Biochemist: The target is an acyl-CoA N-acyltransferase from a fungus of the Hyaloscypha hepaticicola/Rhizoscyphus ericae species complex, possibly one domain of it. Enzymes of this kind move an acyl group from coenzyme A onto an amine. The binder is a 63-residue miniprotein.
Target sequence: MSAITLRPATPDDLPAIAQIGIDTNISFPIYSIGLAPPADAFVVSLARTKHFFAQPYYHFTVAVEANSPAEVVAYICFKDGGEFEEAPFQPDLPEGANVAFMEYFLGTSGEHKNTLPIKMLPELEMLDVRTGYQRKGIGKMLVEEVVKIVDGRGEGCYVHSSRMGKGLYEKFGWRALNEKGFGMELVQFGEREPFVTWDMVREVGGAVGGRKEE
Starting binder: MDDFLDGLNESELEYVKDQMKVFFPDDFGENPTVEEVKKFFDENPDILDDMKFQIRILRKRQK

Backbone model:
Amino acid sequence: MSAITLRPATPDDLPAIAQIGIDTNISFPIYSIGLAPPADAFVVSLARTKHFFAQPYYHFTVAVEANSPAEVVAYICFKDGGEFEEAPFQPDLPEGANVAFMEYFLGTSGEHKNTLPIKMLPELEMLDVRTGYQRKGIGKMLVEEVVKIVDGRGEGCYVHSSRMGKGLYEKFGWRALNEKGFGMELVQFGEREPFVTWDMVREVGGAVGGRKEE
Amino acid sequence: MDDFLDGLNESELEYVKDQMKVFFPDDFGENPTVEEVKKFFDENPDILDDMKFQIRILRKRQK
């Protein structure tokens, strides 16, 4: 019942951010195949979260209830636009990880991203809402924060979206670069259906900047 | 199709309803009904397929 407020993340928030990232994406192949039990997905997720948090061009924002300001209920990870010399995240994989899958997933994802016309665009890297805390409108509030940032800078924005997120981002002016999405084949890992995601771009000004609402 | 929601346990149904509220706030109120969700899935079969996939994975992890 308390109001939801946004604030910059601190180092103390990172374990909660890492766990939310696992829980909300638990059905995605990185967690359902690559880091499925007995592998310790939290070790990898926390290491990844710390890695990005340390970079000056990545920004984490957390959503909290005013009455419980230390309890993170959602987060955004936003990357500035521009060119950066980035060290890729290359974790030591925990015991039990599906190493072949992790190499395939990371390689395929990286190769695909390199083909996209998104150089110089800021990115909405992650937007996750804690499971069991999904109130109406919290996803919309988080997307509105991103829109405020990029419109204030006169910039477009890239997001790599799940099927569930695609509709939400479209309402704020993001459009898929390929309406069929990108299908990652998983047959060699026991899944007959490809994992389909969408690369989406919001142009400068999006729906507000002169596009009719869709 | 009609059977998907009827075959969910209570926590699974709550998960599906929560996903609808987060991602489709213009289509659902605070307390989506089973009938409202079924109608939405009839109109959005790709979302139904995604929810089926998610539930399948959640069930696998409980074993």
What does the site look like?

Structural biologist: It mixes several surfaces. The target's Met164 and Gly165 offer a nonpolar patch, Lys136, Arg163 and Lys171 bring positive charge, and Glu191 brings negative charge. Ile26, Ser27, Tyr31, Ser32 and Pro37 form another stretch. The binder meets these with helix 1, the loop after it, and helix 3. Both the structures and the rankings we discuss are computed, not measured, so whether any design truly binds is unknown.

Biochemist: The starting design is the incumbent, then. The first step changes two helix 1 residues and one in the loop: Met20Phe/Phe23His/Glu30Gln. How does it fare?

Structural biologist: It ranks far worse, and the incumbent stays. Before the change, the binder's Phe23 packs against the target's Met164 and Gly165, Met20 lies near Met164, and Glu30 rests on Lys136. Afterwards the model finds no placement it can trust, so there are no new contacts to compare. Histidine is more polar than phenylalanine, which may suit the Met164 patch less well, but the three changes came together and none can be singled out.

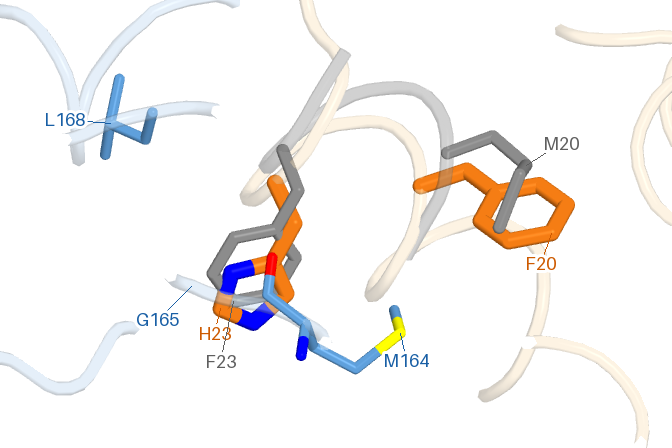
Close-up of Met20Phe/Phe23His with the target's Met164, Gly165 and Leu168; the old side chains are gray, the new ones orange and the target's residues blue. Only one of the repeated predictions is pictured each time, with dashes for its possible hydrogen bonds; a bond that most other predictions lack is treated as absent in the text.

Biochemist: The next step touches helix 3 alone: Gln54Leu. What does Gln54 do, and what follows?

Structural biologist: This is a far poorer predicted binder, so the incumbent is kept. Gln54 sits against the target's Ser27. With leucine there, the model again settles on no reliable arrangement. Leucine gives up a polar side chain beside a polar serine, which may be part of the cause, though one modest contact hardly accounts for so large a drop.

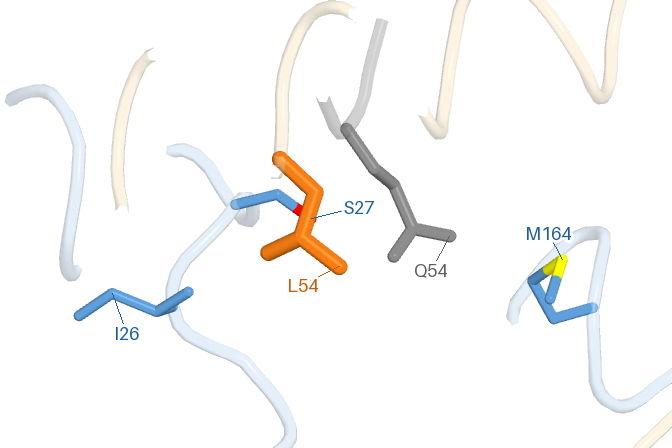
Close-up of Gln54Leu with the target's Ile26, Ser27 and Met164.

Biochemist: Now a loop residue, Glu30Asp, which keeps the acid but shortens it.

Structural biologist: Its ranking is about the same, and the incumbent stays. Glu30 packs against the target's Lys136, while Asp30 only grazes it. The negative charge near that lysine survives the change, which may be why so little is lost.

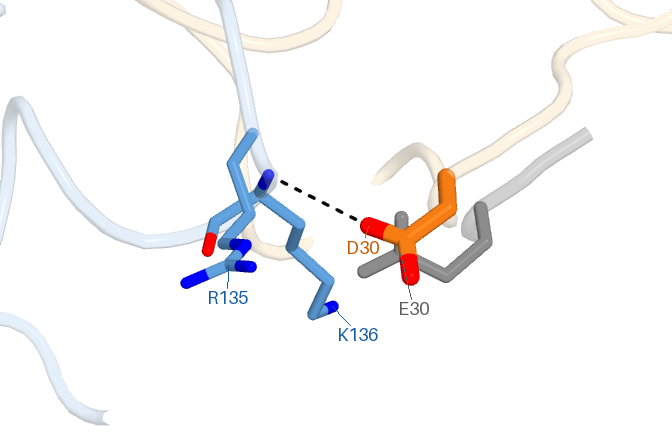
Close-up of Glu30Asp with the target's Arg135 and Lys136.

Biochemist: Back to helix 1, with Asp18Asn/Val22Glu. One change removes a charge and the other adds one.

Structural biologist: The pair is expected to hurt binding, and it is not carried forward. In the incumbent, Asp18 packs on the target's Gln134, and Val22 lies close to Gly139 and Leu168. The changed design has no dependable pose. A charged glutamate facing nonpolar Leu168 is a plausible problem, but the step does not separate the two changes.

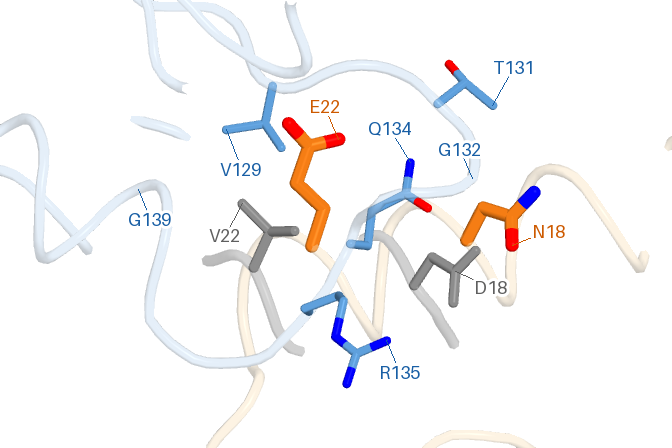
Close-up of Asp18Asn/Val22Glu with the target's Val129, Thr131, Gly132, Gln134, Arg135 and Gly139.

Biochemist: Next, Gly29Asp in the loop with Ile57Leu in helix 3, still on the starting design.

Structural biologist: Together they rank far better and become the new incumbent. Gly29 has little more than a glancing contact with the target's Lys136, whereas Asp29 forms a salt bridge with it. Ile57 packs on Ser27 and Ser32; Leu57 sits on Pro29 and Glu191 instead. Elsewhere, the binder's Tyr15 gains a hydrogen bond to Ser27. Opposite charges at Asp29 and Lys136 probably help, but the credit belongs to the pair.

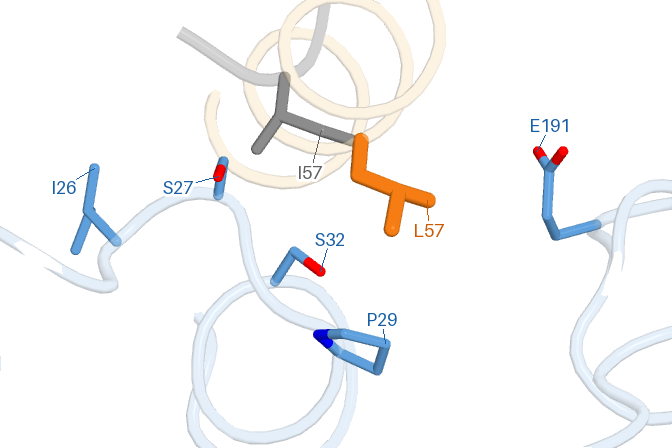
Close-up of Ile57Leu with the target's Ile26, Ser27, Pro29, Ser32 and Glu191.

Biochemist: On that new incumbent, the next step is Lys21Val/Glu30Asp, so the shorter acid returns with a change in helix 1.

Structural biologist: It ranks worse, and the incumbent holds. Lys21's side chain hydrogen-bonds to the target's backbone at Tyr133; Val21 packs on Arg135 instead. Asp30 now packs on Arg135 alone, where Glu30 also reached Gln134 and Lys136. Asp18 loses its hydrogen bond to the backbone of Gly132, although Glu14 and Asp18 both gain salt bridges with Arg135. With gains and losses this mixed, the contacts do not settle the reason.

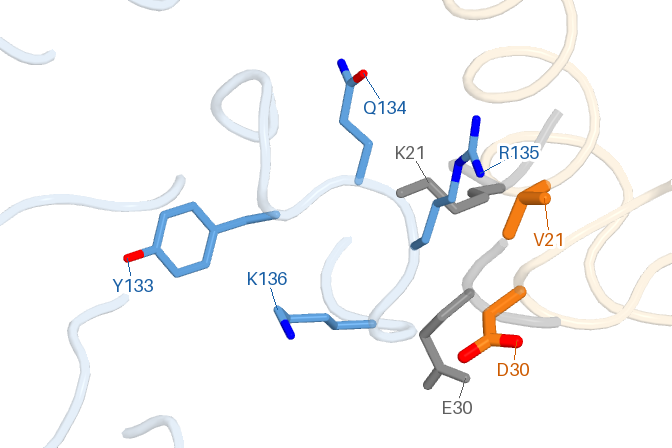
Close-up of Lys21Val/Glu30Asp with the target's Tyr133, Gln134, Arg135 and Lys136.

Biochemist: Then Glu14Val, near the outer part of helix 1.

Structural biologist: No real change is predicted, so the incumbent remains. Glu14 has no lasting contact with the target in this design, and neither does Val14. A side chain that touches nothing has little to lose.

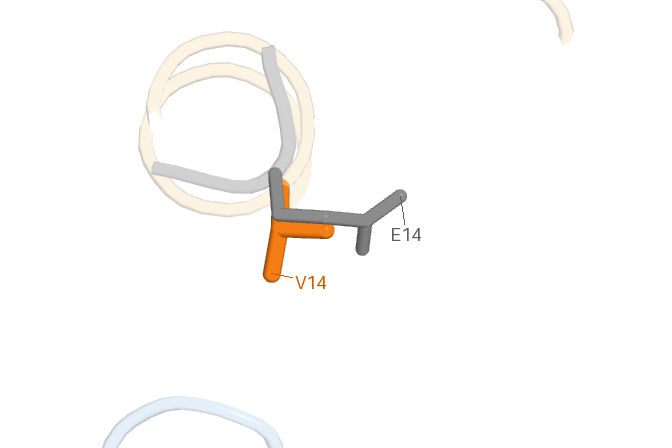
Close-up of Glu14Val, with no target residue close enough to be drawn.

Biochemist: And Arg56His in helix 3, facing the target's acidic Glu191?

Structural biologist: It ranks level with the incumbent, which is kept. Arg56 makes a salt bridge with Glu191, and His56 replaces that with a hydrogen bond and packing on the same residue. Both side chains are polar and can engage an acid, which probably explains the even result. The binder's Phe53 does lose its packing on Glu191 and Pro194.

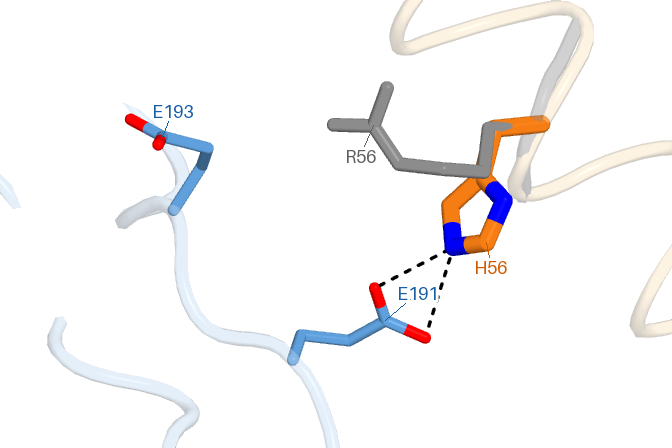
Close-up of Arg56His with the target's Glu191 and Glu193.

Biochemist: In the loop, Phe28Met trades an aromatic side chain for a flexible one.

Structural biologist: The prediction barely moves, and the incumbent stays. Residue 28 contacts the target through its own backbone, hydrogen-bonded to Lys136, and that bond is there with either side chain. The surroundings do shift: the salt bridges from Asp26 to Lys171 and from Asp29 to Lys136 disappear, while Pro25 gains packing on Lys136 and Gly137. These may offset one another.

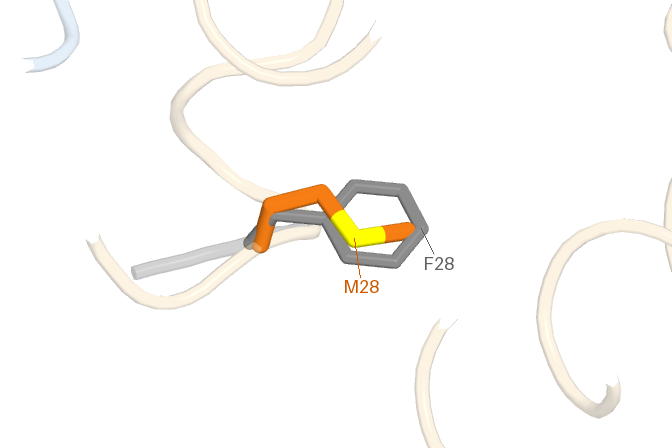
Close-up of Phe28Met, with no target residue close enough to be drawn.

Biochemist: A triple change follows: Pro25Arg in the loop with Leu57Met/Leu58Met in helix 3.

Structural biologist: This is a poorer predicted binder, and the incumbent is unchanged. Pro25's backbone hydrogen bond to the target's Lys136 is gone, and Arg25 has no settled contact. The methionines are not short of partners: Met57 packs on Ser27, Pro29, Ser32, Ile33 and Glu191, and Met58 on Ile26 and Ser27. Placing positive arginine near positive Lys136 may be unhelpful, but the three changes were never separated.

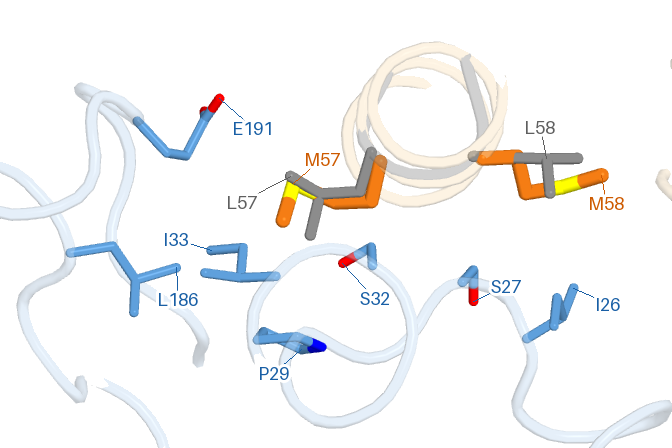
Close-up of Leu57Met/Leu58Met with the target's Ile26, Ser27, Pro29, Ser32, Ile33, Leu186 and Glu191.

Biochemist: Another triple: Glu30Trp in the loop with Ile47Gln/Lys60Leu in helix 3.

Structural biologist: It is expected to be a far weaker binder, so the incumbent stands. The binder now sits differently on the target. Before, Glu30 packs on Gln134, Arg135 and Lys136, Ile47 on Arg163 and Met164, and Lys60 pairs with Glu191. Afterwards Trp30 and Leu60 have no steady partner, and Gln47 hydrogen-bonds to Asn178. Two charged side chains are lost from a charged surface, which may contribute, though no single change can be blamed.

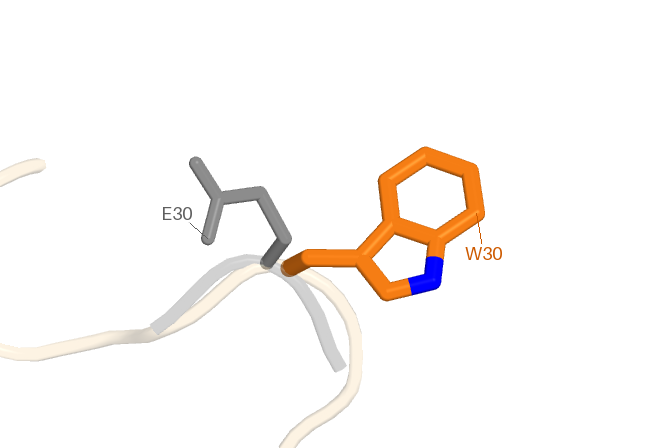
Close-up of Glu30Trp, with the old binder laid onto the new pose and no target residue close enough to be drawn.

Biochemist: Position 18 comes up again, this time alone, as Asp18Ser.

Structural biologist: This one ranks better and becomes the incumbent. Ser18 keeps what Asp18 had: packing on the target's Thr131 and a side-chain hydrogen bond to the backbone of Gly132. Around it, the side chains of Tyr15 and Lys21 gain hydrogen bonds to the backbone of Thr24 and Gln134, and Glu14 now packs on Gly132. A small, neutral, polar residue seems sufficient here. Those neighboring gains may explain the improvement, since Ser18's own contacts are unchanged.

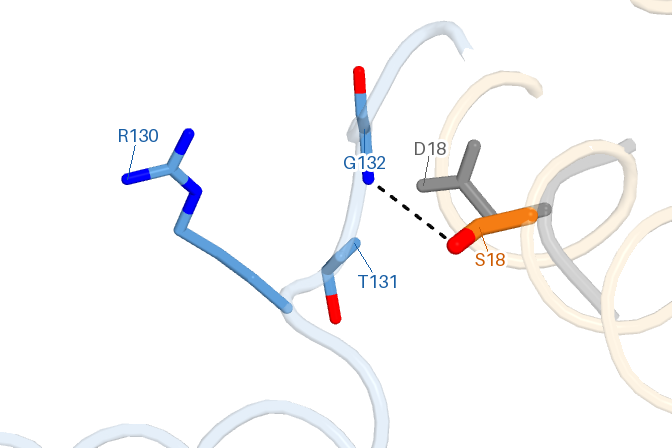
Close-up of Asp18Ser with the target's Arg130, Thr131 and Gly132.

Biochemist: With Ser18 in place, helix 3 gets a larger aromatic: Phe53Trp.

Structural biologist: The two rank about equally, so the incumbent is retained. Phe53 packs on the target's Glu191, Glu193, Pro194 and Phe195. Trp53 keeps Glu193 and Phe195 but exchanges the other two for Phe28 and Pro29. Both residues are large and aromatic, and that shared character is the likely reason for the similar result.

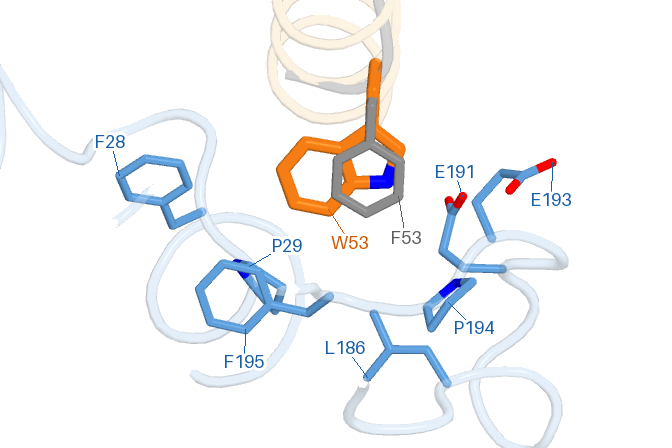
Close-up of Phe53Trp with the target's Phe28, Pro29, Leu186, Glu191, Glu193, Pro194 and Phe195.

Biochemist: What about Phe24Leu, just where helix 1 gives way to the loop?

Structural biologist: Predicted binding weakens greatly, and the incumbent stays. Phe24 packs on the target's Met164; with Leu24, the model commits to no clear pose. Leucine is smaller and has no ring, so it may fill this spot poorly. This is a single change, so the loss does belong to it, even if one contact does not fully explain its size.

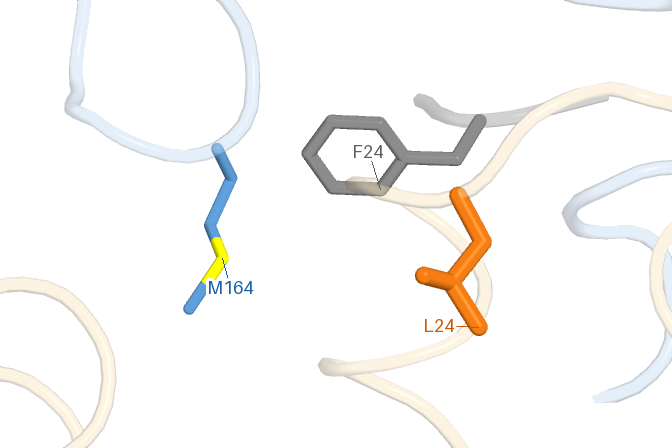
Close-up of Phe24Leu with the target's Met164.

Biochemist: Two helix 3 residues change next: Leu57Asn/Arg61Phe.

Structural biologist: The design ranks worse than the incumbent, which is kept. Asn57 gives up Pro29 and Glu191 for Ser27 and Ser32, and its side chain hydrogen-bonds to Ser27's backbone. Phe61 still packs on Ile26, Tyr31, Ser32, Ala36 and Pro37, as Arg61 does, but Arg61's side-chain hydrogen bonds to the backbone of Tyr31 and Leu35 are gone. Phenylalanine's side chain cannot replace them, a likely cost, though Asn57 may share the blame.

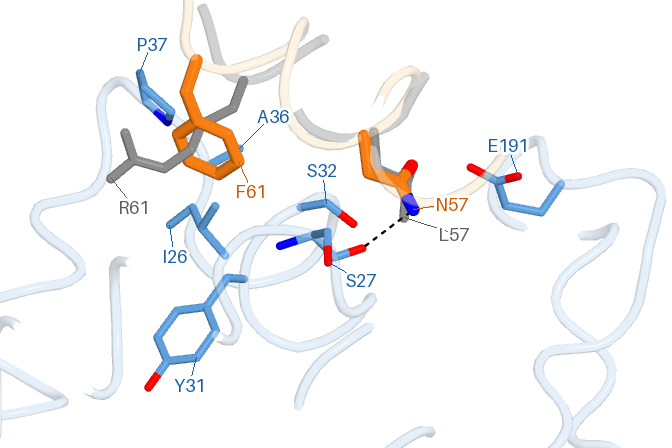
Close-up of Leu57Asn/Arg61Phe, with the old binder laid onto the new pose and the target's Ile26, Ser27, Tyr31, Ser32, Ala36, Pro37 and Glu191 drawn.

Biochemist: Phe28Met returns, now joined by Asp29Leu and, in helix 3, Leu58Phe.

Structural biologist: That trio ranks far worse, and the incumbent is untouched. Met28 keeps its backbone hydrogen bond to the target's Lys136. Leu29 can only brush Lys136, where Asp29 had a salt bridge. Phe58 keeps Ile26 but drops Ser27. Losing the charge at 29 is a reasonable suspect. Still, Phe28Met alone also lost that salt bridge in the model without a clear penalty, so the cause stays open.

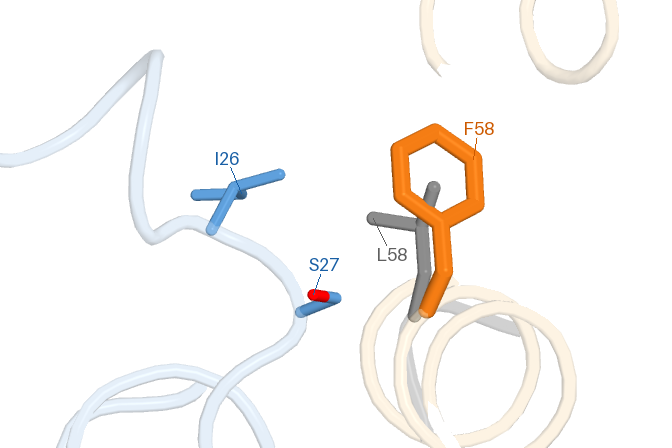
Close-up of Leu58Phe with the target's Ile26 and Ser27.

Biochemist: Lys21Val/Glu30Asp also comes back, this time with Val22Thr and on a binder that has Ser18.

Structural biologist: The combination is predicted to strengthen binding, and it becomes the incumbent. Lys21 loses its hydrogen bonds to the backbone of Tyr133 and Gln134, but Val21 packs on Gln134 and Arg135. Thr22 stays on Val129, as Val22 did. Asp30's side chain hydrogen-bonds to the backbone of Lys136, and Asn31 gains a backbone-to-backbone bond with Gln134. Those polar contacts may compensate for losing the lysine. The earlier pair ranked worse with Asp18 and Val22, so the surroundings seem to matter, but two differences separate the cases.

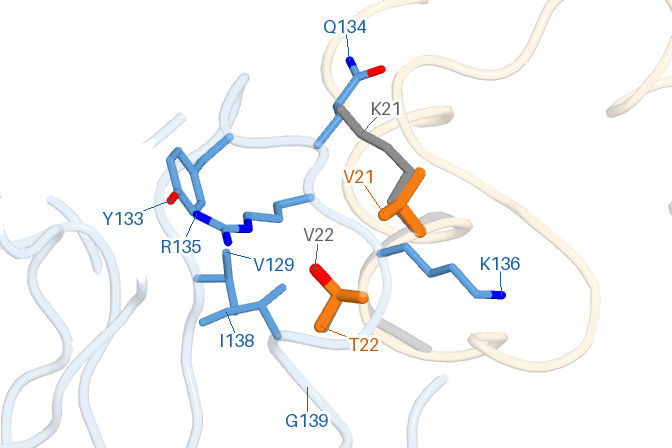
Close-up of Lys21Val/Val22Thr with the target's Val129, Tyr133, Gln134, Arg135, Lys136, Ile138 and Gly139.

Biochemist: And Phe24Met/Asn31Thr, both in the loop?

Structural biologist: It performs about the same in prediction, so the incumbent stays. Met24, like Phe24 here, only skims the target's Met164. Thr31 loses the backbone bond to Gln134 and merely approaches that residue, while Met20 regains packing on Met164. Methionine is long and nonpolar, which may let it stand in for phenylalanine.

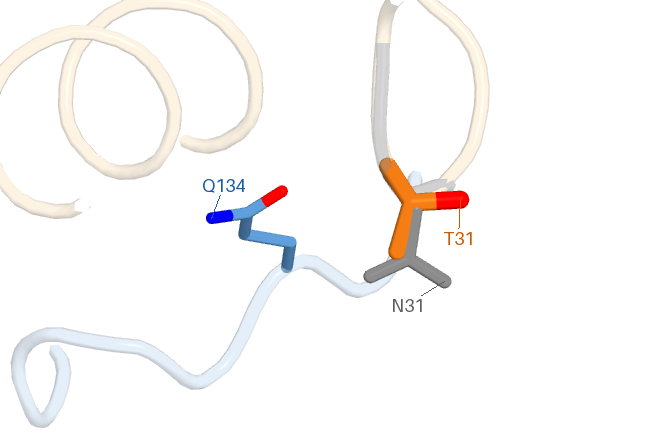
Close-up of Asn31Thr with the target's Gln134.

Biochemist: Which design finishes as the best?

Structural biologist: The one carrying Asp18Ser/Lys21Val/Val22Thr/Gly29Asp/Glu30Asp/Ile57Leu. It ranks far better than the starting design, and its predicted pose is a confident one.
Final design: MDDFLDGLNESELEYVKSQMVTFFPDDFDDNPTVEEVKKFFDENPDILDDMKFQIRLLRKRQK

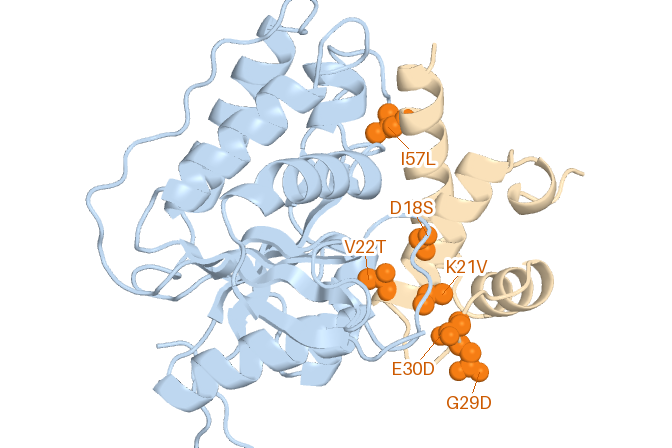
The whole final complex, with the target pale blue, the binder pale orange, and the side chains that differ from the start shown as orange spheres.

Biochemist: So what does this target want from a binder?

Structural biologist: The predictions favor matching each patch with its own chemistry. Against the target's Met164, they favor large nonpolar side chains from the binder: Phe23, Ile47, Met51, and phenylalanine or methionine at 24, but not leucine there. Near Lys136, they favor acids at 29 and 30, where aspartate serves well, with Asp26 reaching Lys171 and Asp46 reaching Arg163.

Biochemist: And the rest of helix 1 and helix 3?

Structural biologist: At 18, small and polar serine is favored over aspartate. Valine at 21 and threonine at 22 are supported only as part of a combination. In helix 3, Gln54 beside Ser27 should stay polar, since leucine ranks far worse. Position 53 accepts phenylalanine or tryptophan, and 56 accepts arginine or histidine facing Glu191. Leu57, Lys60 and Arg61 are best kept, though the evidence at each comes from joint changes.

Biochemist: What should a designer avoid?

Structural biologist: Be wary of a glutamate at 22, an arginine at 25, or nonpolar replacements for the charged residues at 29, 30, 60 and 61. All of these appear only in combinations that rank worse, so they are cautions, not proven faults.